Biochemist: The target is a MarR family winged helix-turn-helix transcriptional regulator from Pedobacter: MKIAIQDISKLRAYIFKITRLIKKQDQGLLFSATEMNIIGHLDRNPQSLPSDLAALEQVSAQAISQCLNNLEQQEFILRTTDSKDKRKSLISLSKNGQLKLSQLKHTRDMWLQKIIDERLDEKEIELLNKIIPVFEKLTNL

The starting nanobody is: QVQLVESGGGLVQPGRSLRLSCAASGYTISRIWLAWYRQAPGKQRELVASISVEGVTVYADSVKGRFTISRDNGKNTVYLQMNSLKPEDTAVYYCNVFLTKYWGQGTQVTVSS

Modelled complex:
Amino acid sequence: MKIAIQDISKLRAYIFKITRLIKKQDQGLLFSATEMNIIGHLDRNPQSLPSDLAALEQVSAQAISQCLNNLEQQEFILRTTDSKDKRKSLISLSKNGQLKLSQLKHTRDMWLQKIIDERLDEKEIELLNKIIPVFEKLTNL
Amino acid sequence: QVQLVESGGGLVQPGRSLRLSCAASGYTISRIWLAWYRQAPGKQRELVASISVEGVTVYADSVKGRFTISRDNGKNTVYLQMNSLKPEDTAVYYCNVFLTKYWGQGTQVTVSS
Repeated sequence: MKIAIQDISKLRAYIFKITRLIKKQDQGLLFSATEMNIIGHLDRNPQSLPSDLAALEQVSAQAISQCLNNLEQQEFILRTTDSKDKRKSLISLSKNGQLKLSQLKHTRDMWLQKIIDERLDEKEIELLNKIIPVFEKLTNL
Repeated sequence: QVQLVESGGGLVQPGRSLRLSCAASGYTISRIWLAWYRQAPGKQRELVASISVEGVTVYADSVKGRFTISRDNGKNTVYLQMNSLKPEDTAVYYCNVFLTKYWGQGTQVTVSS
């Protein structure tokens, strides 16, 4: 059994739209999209080089340096010296940054819970619960 | 520059209520996230409540059901309604632009017999 190409196109479009709606919940935060992406990356990768972050965001070293300076000024990140190479600066979330990020994630989850409860019936919620492991398979590459 | 000024603290008996206010200038509060934090003597600041631009509220477990965060965009002011106050709620309460270093000066709340 195969999904028709028209339904594949709809699936792609709705995934992008849902992603955009979730990201819209960051509206009113005083950080750029690049800064928010850096924070998310550091959550998954506890210690990162500035050069790796610049490559990931496809921006110059100067642009990443400006983002990191702002995040450090806002007490979101720490810079530490790599014990094996004193010329390398490692970037991580501070304890305060970890707490702030968990508060943000909780707020996003509460918004998503609200939309699900407002728009979906019980059968649709059951389908949504069943799709979670499907998305795990799709994203585990 | 953002300025946040808290008011409404005081000394109250357990079980009573207080309403804290945080007046903001330099930003329009309808377009930013705001939070209340508190700090008891010798302890770290902890999140009490936050409110997003879209009105999503988050509460610490210790205050859930007793405290309510709200805002009045016309007065550019955020509130914390604190009901059923306990001695454990004794702290300096701070208003904060969520996730930033922009803090108010704080207002003392003391709950004691």

Structural biologist: All structures and binding effects here are computed predictions, not experimental findings.

Biochemist: Numbering each chain sequentially, what does lysine in place of the binder's Arg31 do?

Structural biologist: This CDR1 arginine only grazes target Gly28. Predicted binding is stronger, and the mutant becomes the incumbent. Lysine makes the same marginal contact, so the contacts don't explain the gain.

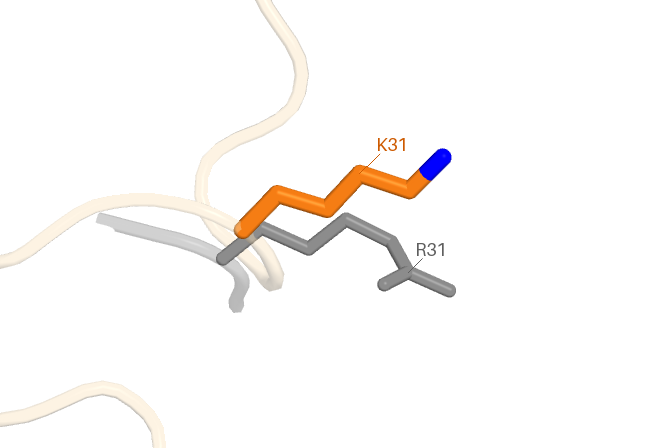
Lysine (orange) in place of Arg31 (gray), with no target residue (otherwise blue) near enough to draw. These views use one predicted model apiece and draw its polar contacts as dashes; the description keeps to bonds found in a majority of the models.

Biochemist: And asparagine in place of Lys101, in CDR3?

Structural biologist: The lysine's backbone hydrogen-bonds to target Gln74. The mutation is computed to be favorable and is kept. Asparagine retains that bond, rests against Gln74 and adds a hydrogen bond to the backbone of target Gln73. Its short amide probably suits this helix end better.

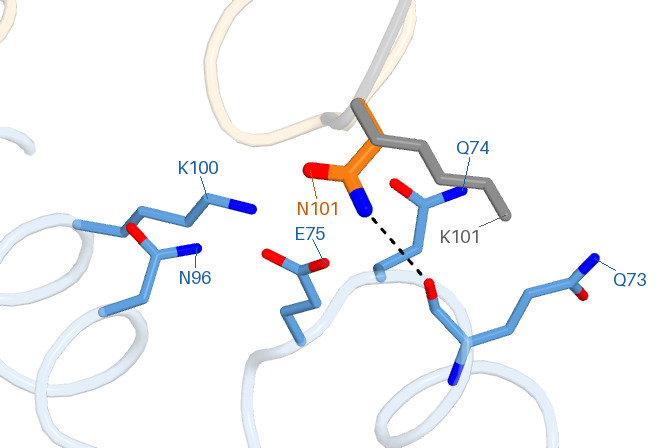
Asparagine in place of Lys101, with target Gln73, Gln74 and Glu75.

Biochemist: What about threonine in place of Trp33, with phenylalanine in place of Glu54?

Structural biologist: Trp33 in CDR1 contacts target Gln25, Gly28, Leu29, Leu104 and Thr107, while Glu54 in CDR2 skims target Gln27. The pair is predicted to stabilize the complex and joins the incumbent. Thr33 forms a backbone-to-backbone hydrogen bond with target Gly28, and Phe54 lies against target Lys24 and Gln27. A closer fit to this loop may outweigh the lost tryptophan contacts, though neither mutation can be credited alone.

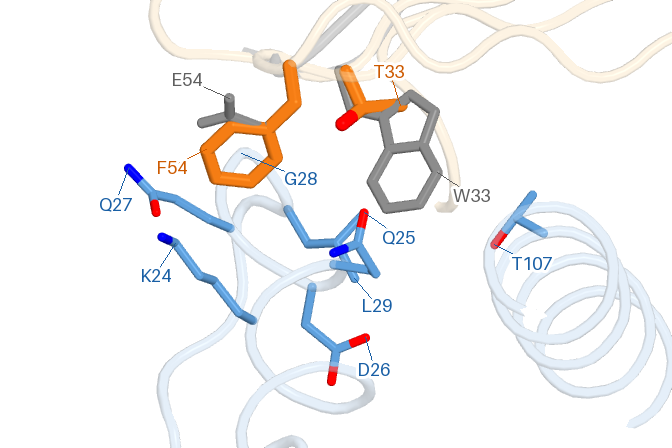
Threonine and phenylalanine in place of Trp33 and Glu54, with target Lys24, Gln27 and Gly28.

Biochemist: How do serine in place of Leu99 and histidine in place of Thr100 fare?

Structural biologist: In CDR3, Leu99 meets target Leu29, Phe76, Lys100 and Leu104, and Thr100 meets target Leu30 and Phe31. Predicted binding is far weaker, so the incumbent stays. Ser99 touches target Leu29 and Phe31 and hydrogen-bonds to the former's backbone. His100 keeps the Leu30 contact and takes over Leu99's backbone bond to target Lys100. These polar bonds apparently cannot replace leucine's hydrophobic packing, although histidine may share the blame.

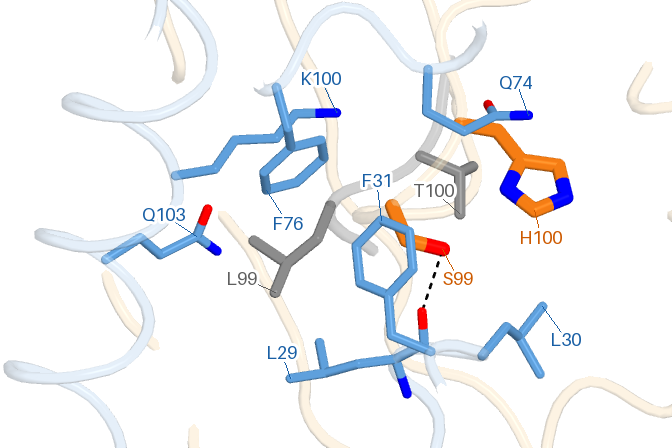
Serine and histidine in place of Leu99 and Thr100, with target Leu29, Leu30, Phe31 and Phe76.

Biochemist: Does threonine in place of Val58 matter?

Structural biologist: This CDR2 valine sits against target Thr107 and Met110. The mutation is predicted to be neutral and is not kept. Threonine preserves both contacts, plausibly because it has valine's branched shape.

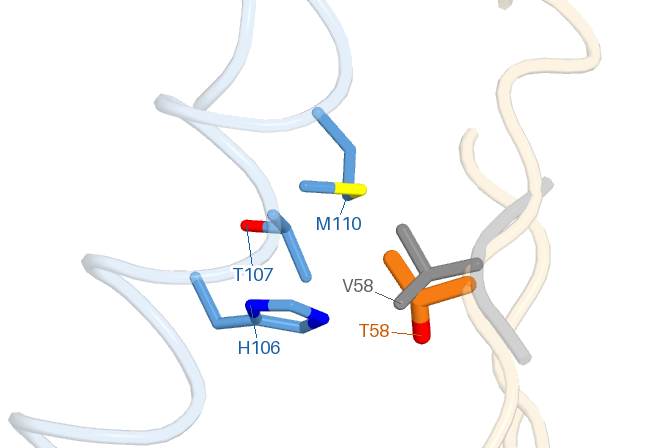
Threonine in place of Val58, with target Thr107 and Met110.

Biochemist: And proline in place of Val53, with glutamate in place of Phe54?

Structural biologist: Both old residues contact target Gln27, and Phe54 also reaches target Lys24. Predicted binding is about the same, and the incumbent stands. Pro53 meets target Gly28, while Glu54 hardly reaches Gln27. Binder Ile32 and Phe98 gain contacts with target Leu30 and Leu29, respectively. Either these changes compensate, or Phe54 contributes little.

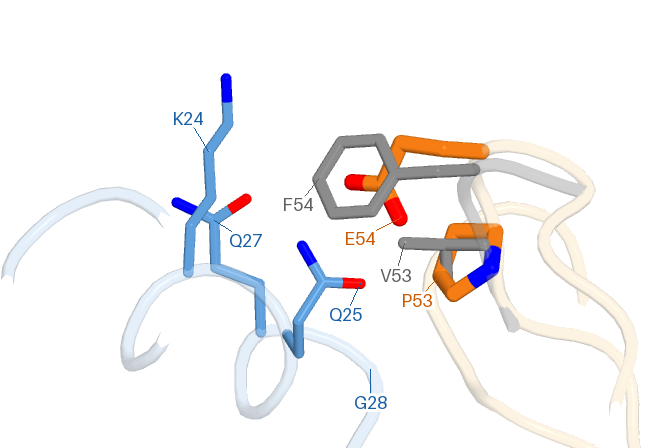
Proline and glutamate in place of Val53 and Phe54, with target Lys24, Gln27 and Gly28.

Biochemist: What happens with leucine in place of Phe98?

Structural biologist: This CDR3 ring lies on a target helix, against Gln103, Leu104 and Thr107. The mutation is expected to hurt greatly and is dropped. Leucine leaves those residues for target Leu29, suggesting that hydrophobicity without the ring's broad face is insufficient.

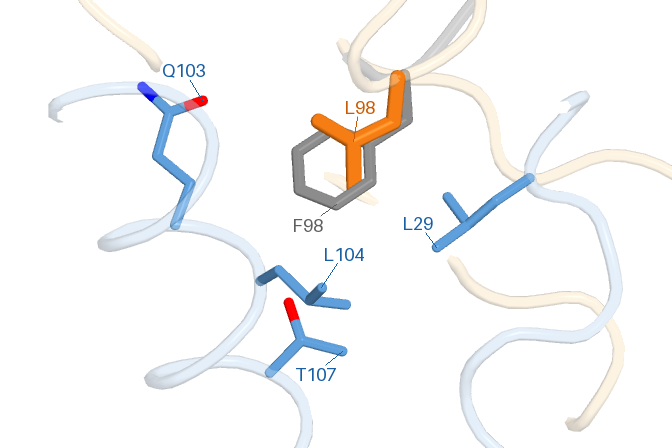
Leucine in place of Phe98, with target Leu29, Gln103, Leu104 and Thr107.

Biochemist: And methionine in place of Phe98?

Structural biologist: The same helix contacts are at stake. Methionine is computed to be highly unfavorable, so phenylalanine stays. It retains only target Gln103, and binder Val58 loses target Thr107. A flexible chain probably covers this surface less well than a flat, rigid ring.

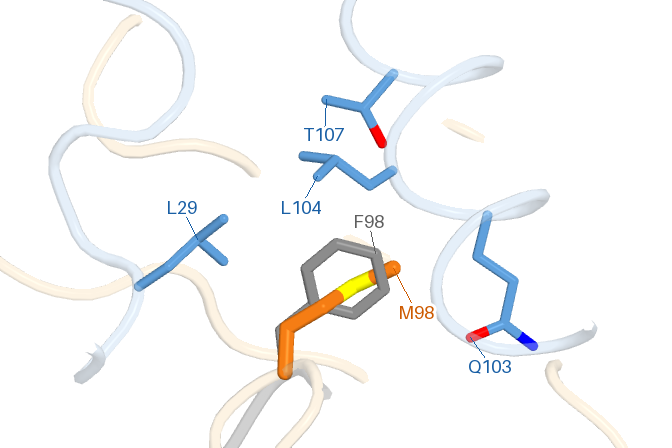
Methionine in place of Phe98, with target Gln103, Leu104 and Thr107.

Biochemist: What of aspartate in place of Phe98, with asparagine in place of Leu99?

Structural biologist: Together the old residues cover that helix and target Leu29 and Phe76. This mutant is predicted to destabilize the complex severely and is set aside. The binder adopts a different pose, with Asp98 forming a salt bridge to target Lys100 and Asn99 touching Leu29 and Phe76. The charge pair presumably cannot repay the lost hydrophobic burial.

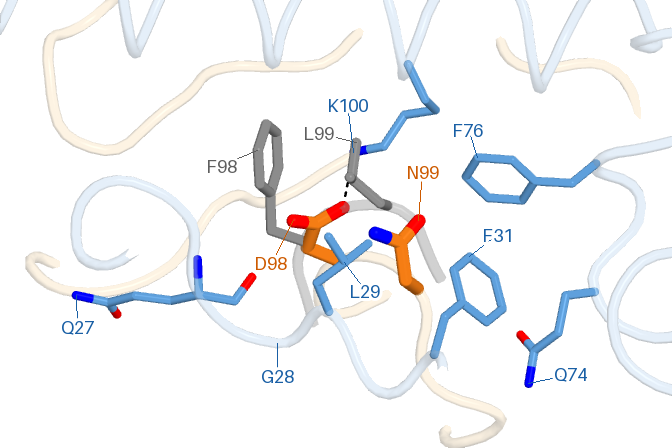
Aspartate and asparagine in place of Phe98 and Leu99, with target Leu29, Phe76 and Lys100.

Biochemist: How about aspartate in place of Thr33, with glutamate in place of Phe54?

Structural biologist: Thr33 has its backbone bond to target Gly28, and Phe54 leans on target Lys24 and Gln27. Predicted binding is much weaker, and neither mutation is kept. Asp33 preserves the bond and presses against Gly28, while Glu54 makes only glancing contacts. Since Glu54 is tolerated alongside Pro53, the likelier problem is charge at position 33, or the two acids together.

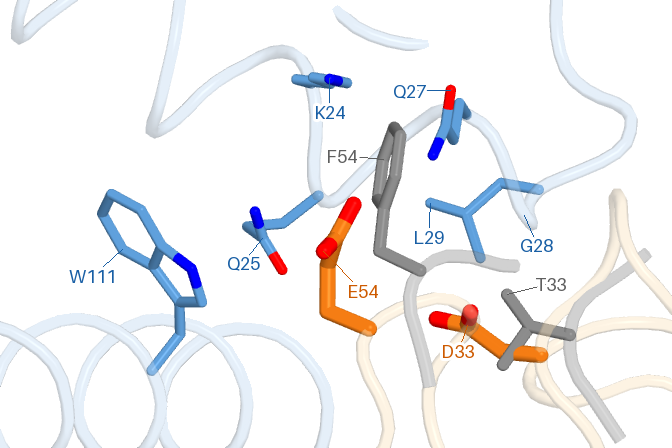
Aspartate and glutamate in place of Thr33 and Phe54, with target Lys24, Gln27 and Gly28.

Biochemist: And leucine in place of Phe54?

Structural biologist: Again, the ring contacts target Lys24 and Gln27. The predicted effect is neutral, leaving the incumbent in place. Leucine holds only Lys24, so an aromatic ring seems dispensable here.

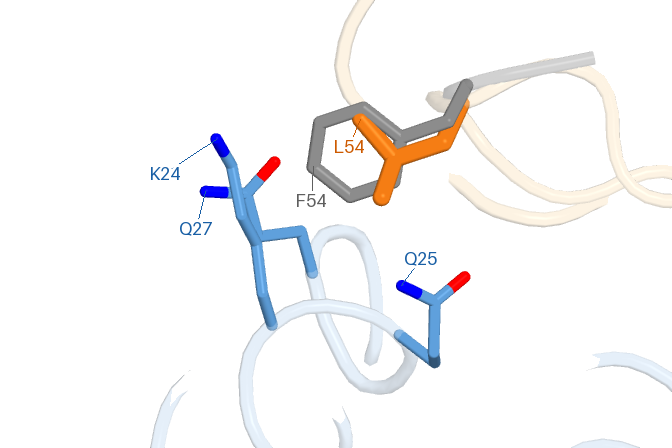
Leucine in place of Phe54, with target Lys24, Gln25 and Gln27.

Biochemist: What about arginine in place of Phe54, with methionine in place of Phe98?

Structural biologist: Phe54 covers target Lys24 and Gln27, and Phe98 covers target Gln103, Leu104 and Thr107. The combination is predicted to be strongly deleterious and is discarded. The binder cannot be placed reliably, so its contacts are unknown. Met98 is already unfavorable alone and may account for much of the loss.

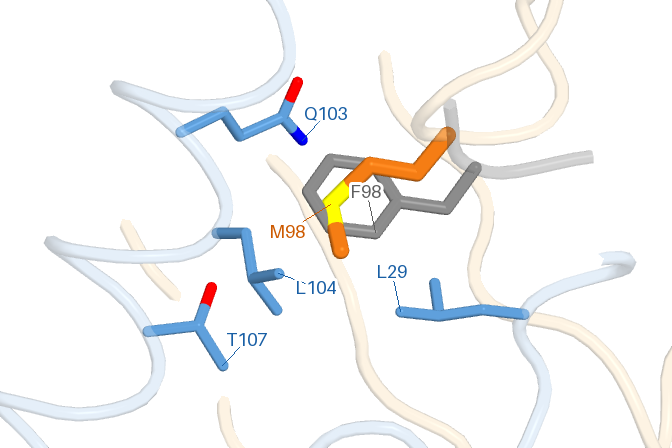
Methionine in place of Phe98, with target Leu29, Gln103, Leu104 and Thr107.

Biochemist: How do threonine in place of Ser52 and tyrosine in place of Thr100 fare?

Structural biologist: Ser52 in CDR2 has no consistent partner, while Thr100 touches target Leu30 and Phe31. The pair is expected to help, making this mutant the incumbent. Tyr100 keeps both contacts and adds target Gln74, whereas Thr52 just brushes target Thr107. Tyrosine's longer reach is a plausible cause, but it is not isolated, and other contacts shift. For example, binder Thr33 gains a hydrogen bond to the backbone of target Gln27, while binder Leu99 loses target Phe76 and binder Asn101 loses its bond to target Gln73.

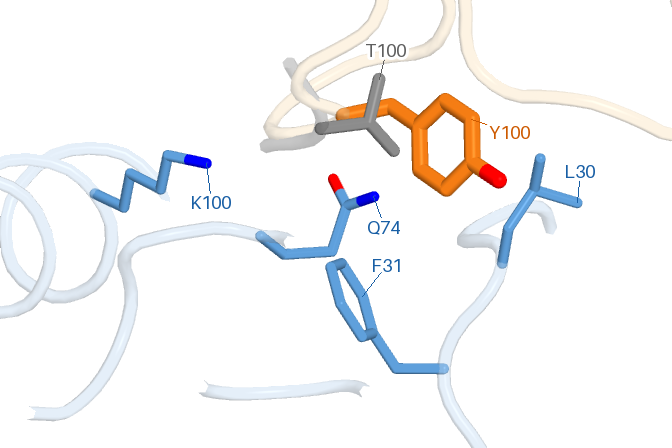
Tyrosine in place of Thr100, with target Leu30, Phe31 and Gln74.

Biochemist: And glutamate in place of Val97, with tryptophan in place of Tyr100?

Structural biologist: Both CDR3 residues rest on target Leu30, and Tyr100 also meets target Phe31 and Gln74. Predicted binding is far weaker, so the incumbent holds. No trustworthy arrangement of the complex emerges. A charge beside Leu30 or an oversized ring could be responsible, but that is conjecture.

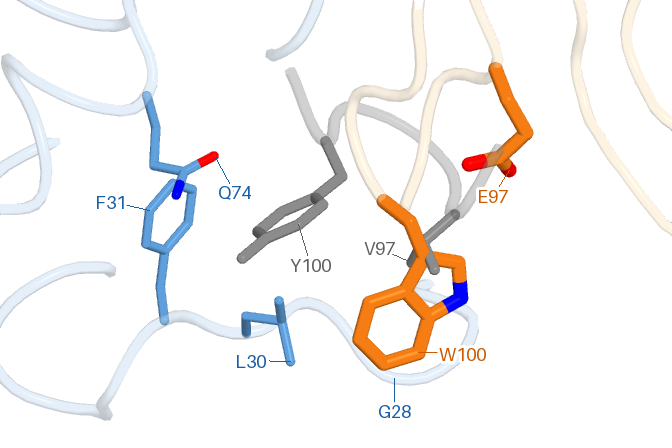
Glutamate and tryptophan in place of Val97 and Tyr100, with target Leu30, Phe31 and Gln74.

Biochemist: What does alanine in place of Thr28 do?

Structural biologist: This CDR1 threonine makes no lasting target contact. The mutation is computed to be neutral and is not adopted. Alanine finds no partner either, which probably explains the indifference.

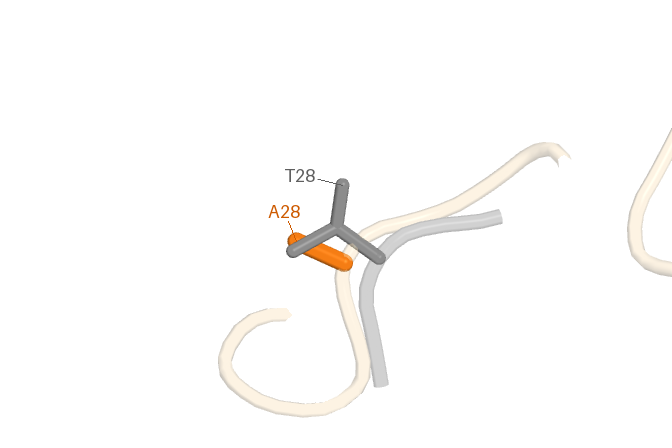
Alanine in place of Thr28, with no target residue near enough to draw.

Biochemist: And histidine in place of Tyr102?

Structural biologist: This CDR3 tyrosine has no stable contact in the incumbent. Predicted binding is essentially unchanged, and tyrosine stays. Histidine is likewise unengaged, suggesting a peripheral position.

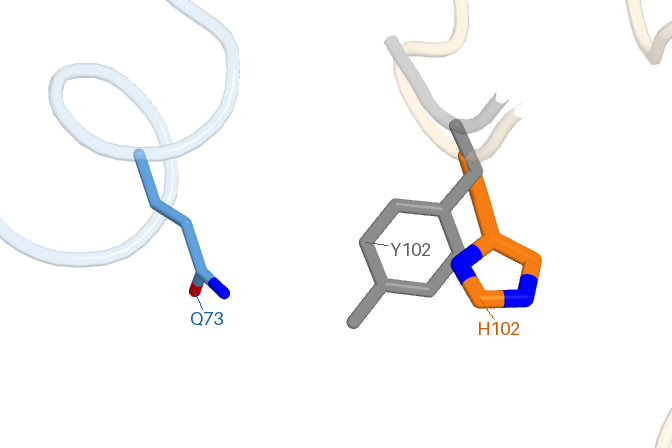
Histidine in place of Tyr102, with target Gln73.

Biochemist: Which design is best overall?

Structural biologist: The incumbent carrying Lys31, Thr33, Thr52, Phe54, Tyr100 and Asn101, whose predicted binding is far stronger than the starting design's: QVQLVESGGGLVQPGRSLRLSCAASGYTISKITLAWYRQAPGKQRELVASITVFGVTVYADSVKGRFTISRDNGKNTVYLQMNSLKPEDTAVYYCNVFLYNYWGQGTQVTVSS

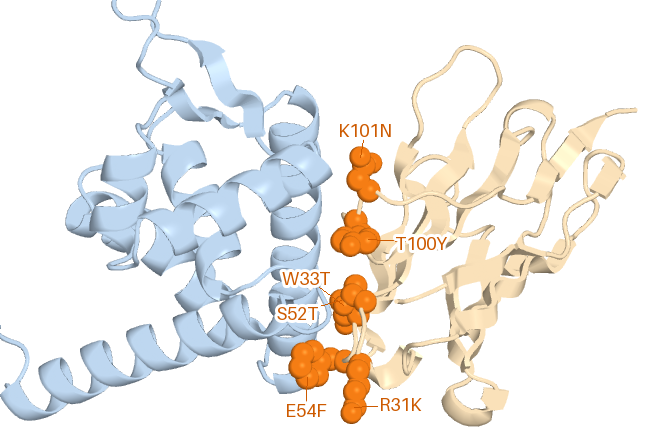
The final complex, with the target pale blue, the binder pale orange and the changed side chains as orange spheres.

Biochemist: So what does this target want from a binder?

Structural biologist: The predictions favor a hydrophobic CDR3 spanning the target's Leu29 to Phe31 loop and the helix bearing Gln103 and Leu104. The clearest preference is for binder Phe98, which neither leucine nor methionine can replace. Paired mutations also suggest keeping nonpolar Val97 and Leu99, with Tyr100 reaching target Gln74. There, binder Asn101 is preferred to lysine.

Beside target Gln27 and Gly28, a small, uncharged residue such as threonine appears to suit binder position 33. Lysine is favored at 31 for unclear reasons, while positions 28, 54, 58 and 102 tolerate some variation. Above all, the predictions argue against removing the ring at 98 or putting polar or acidic side chains at 97 to 99, even when they offer a new hydrogen bond or salt bridge.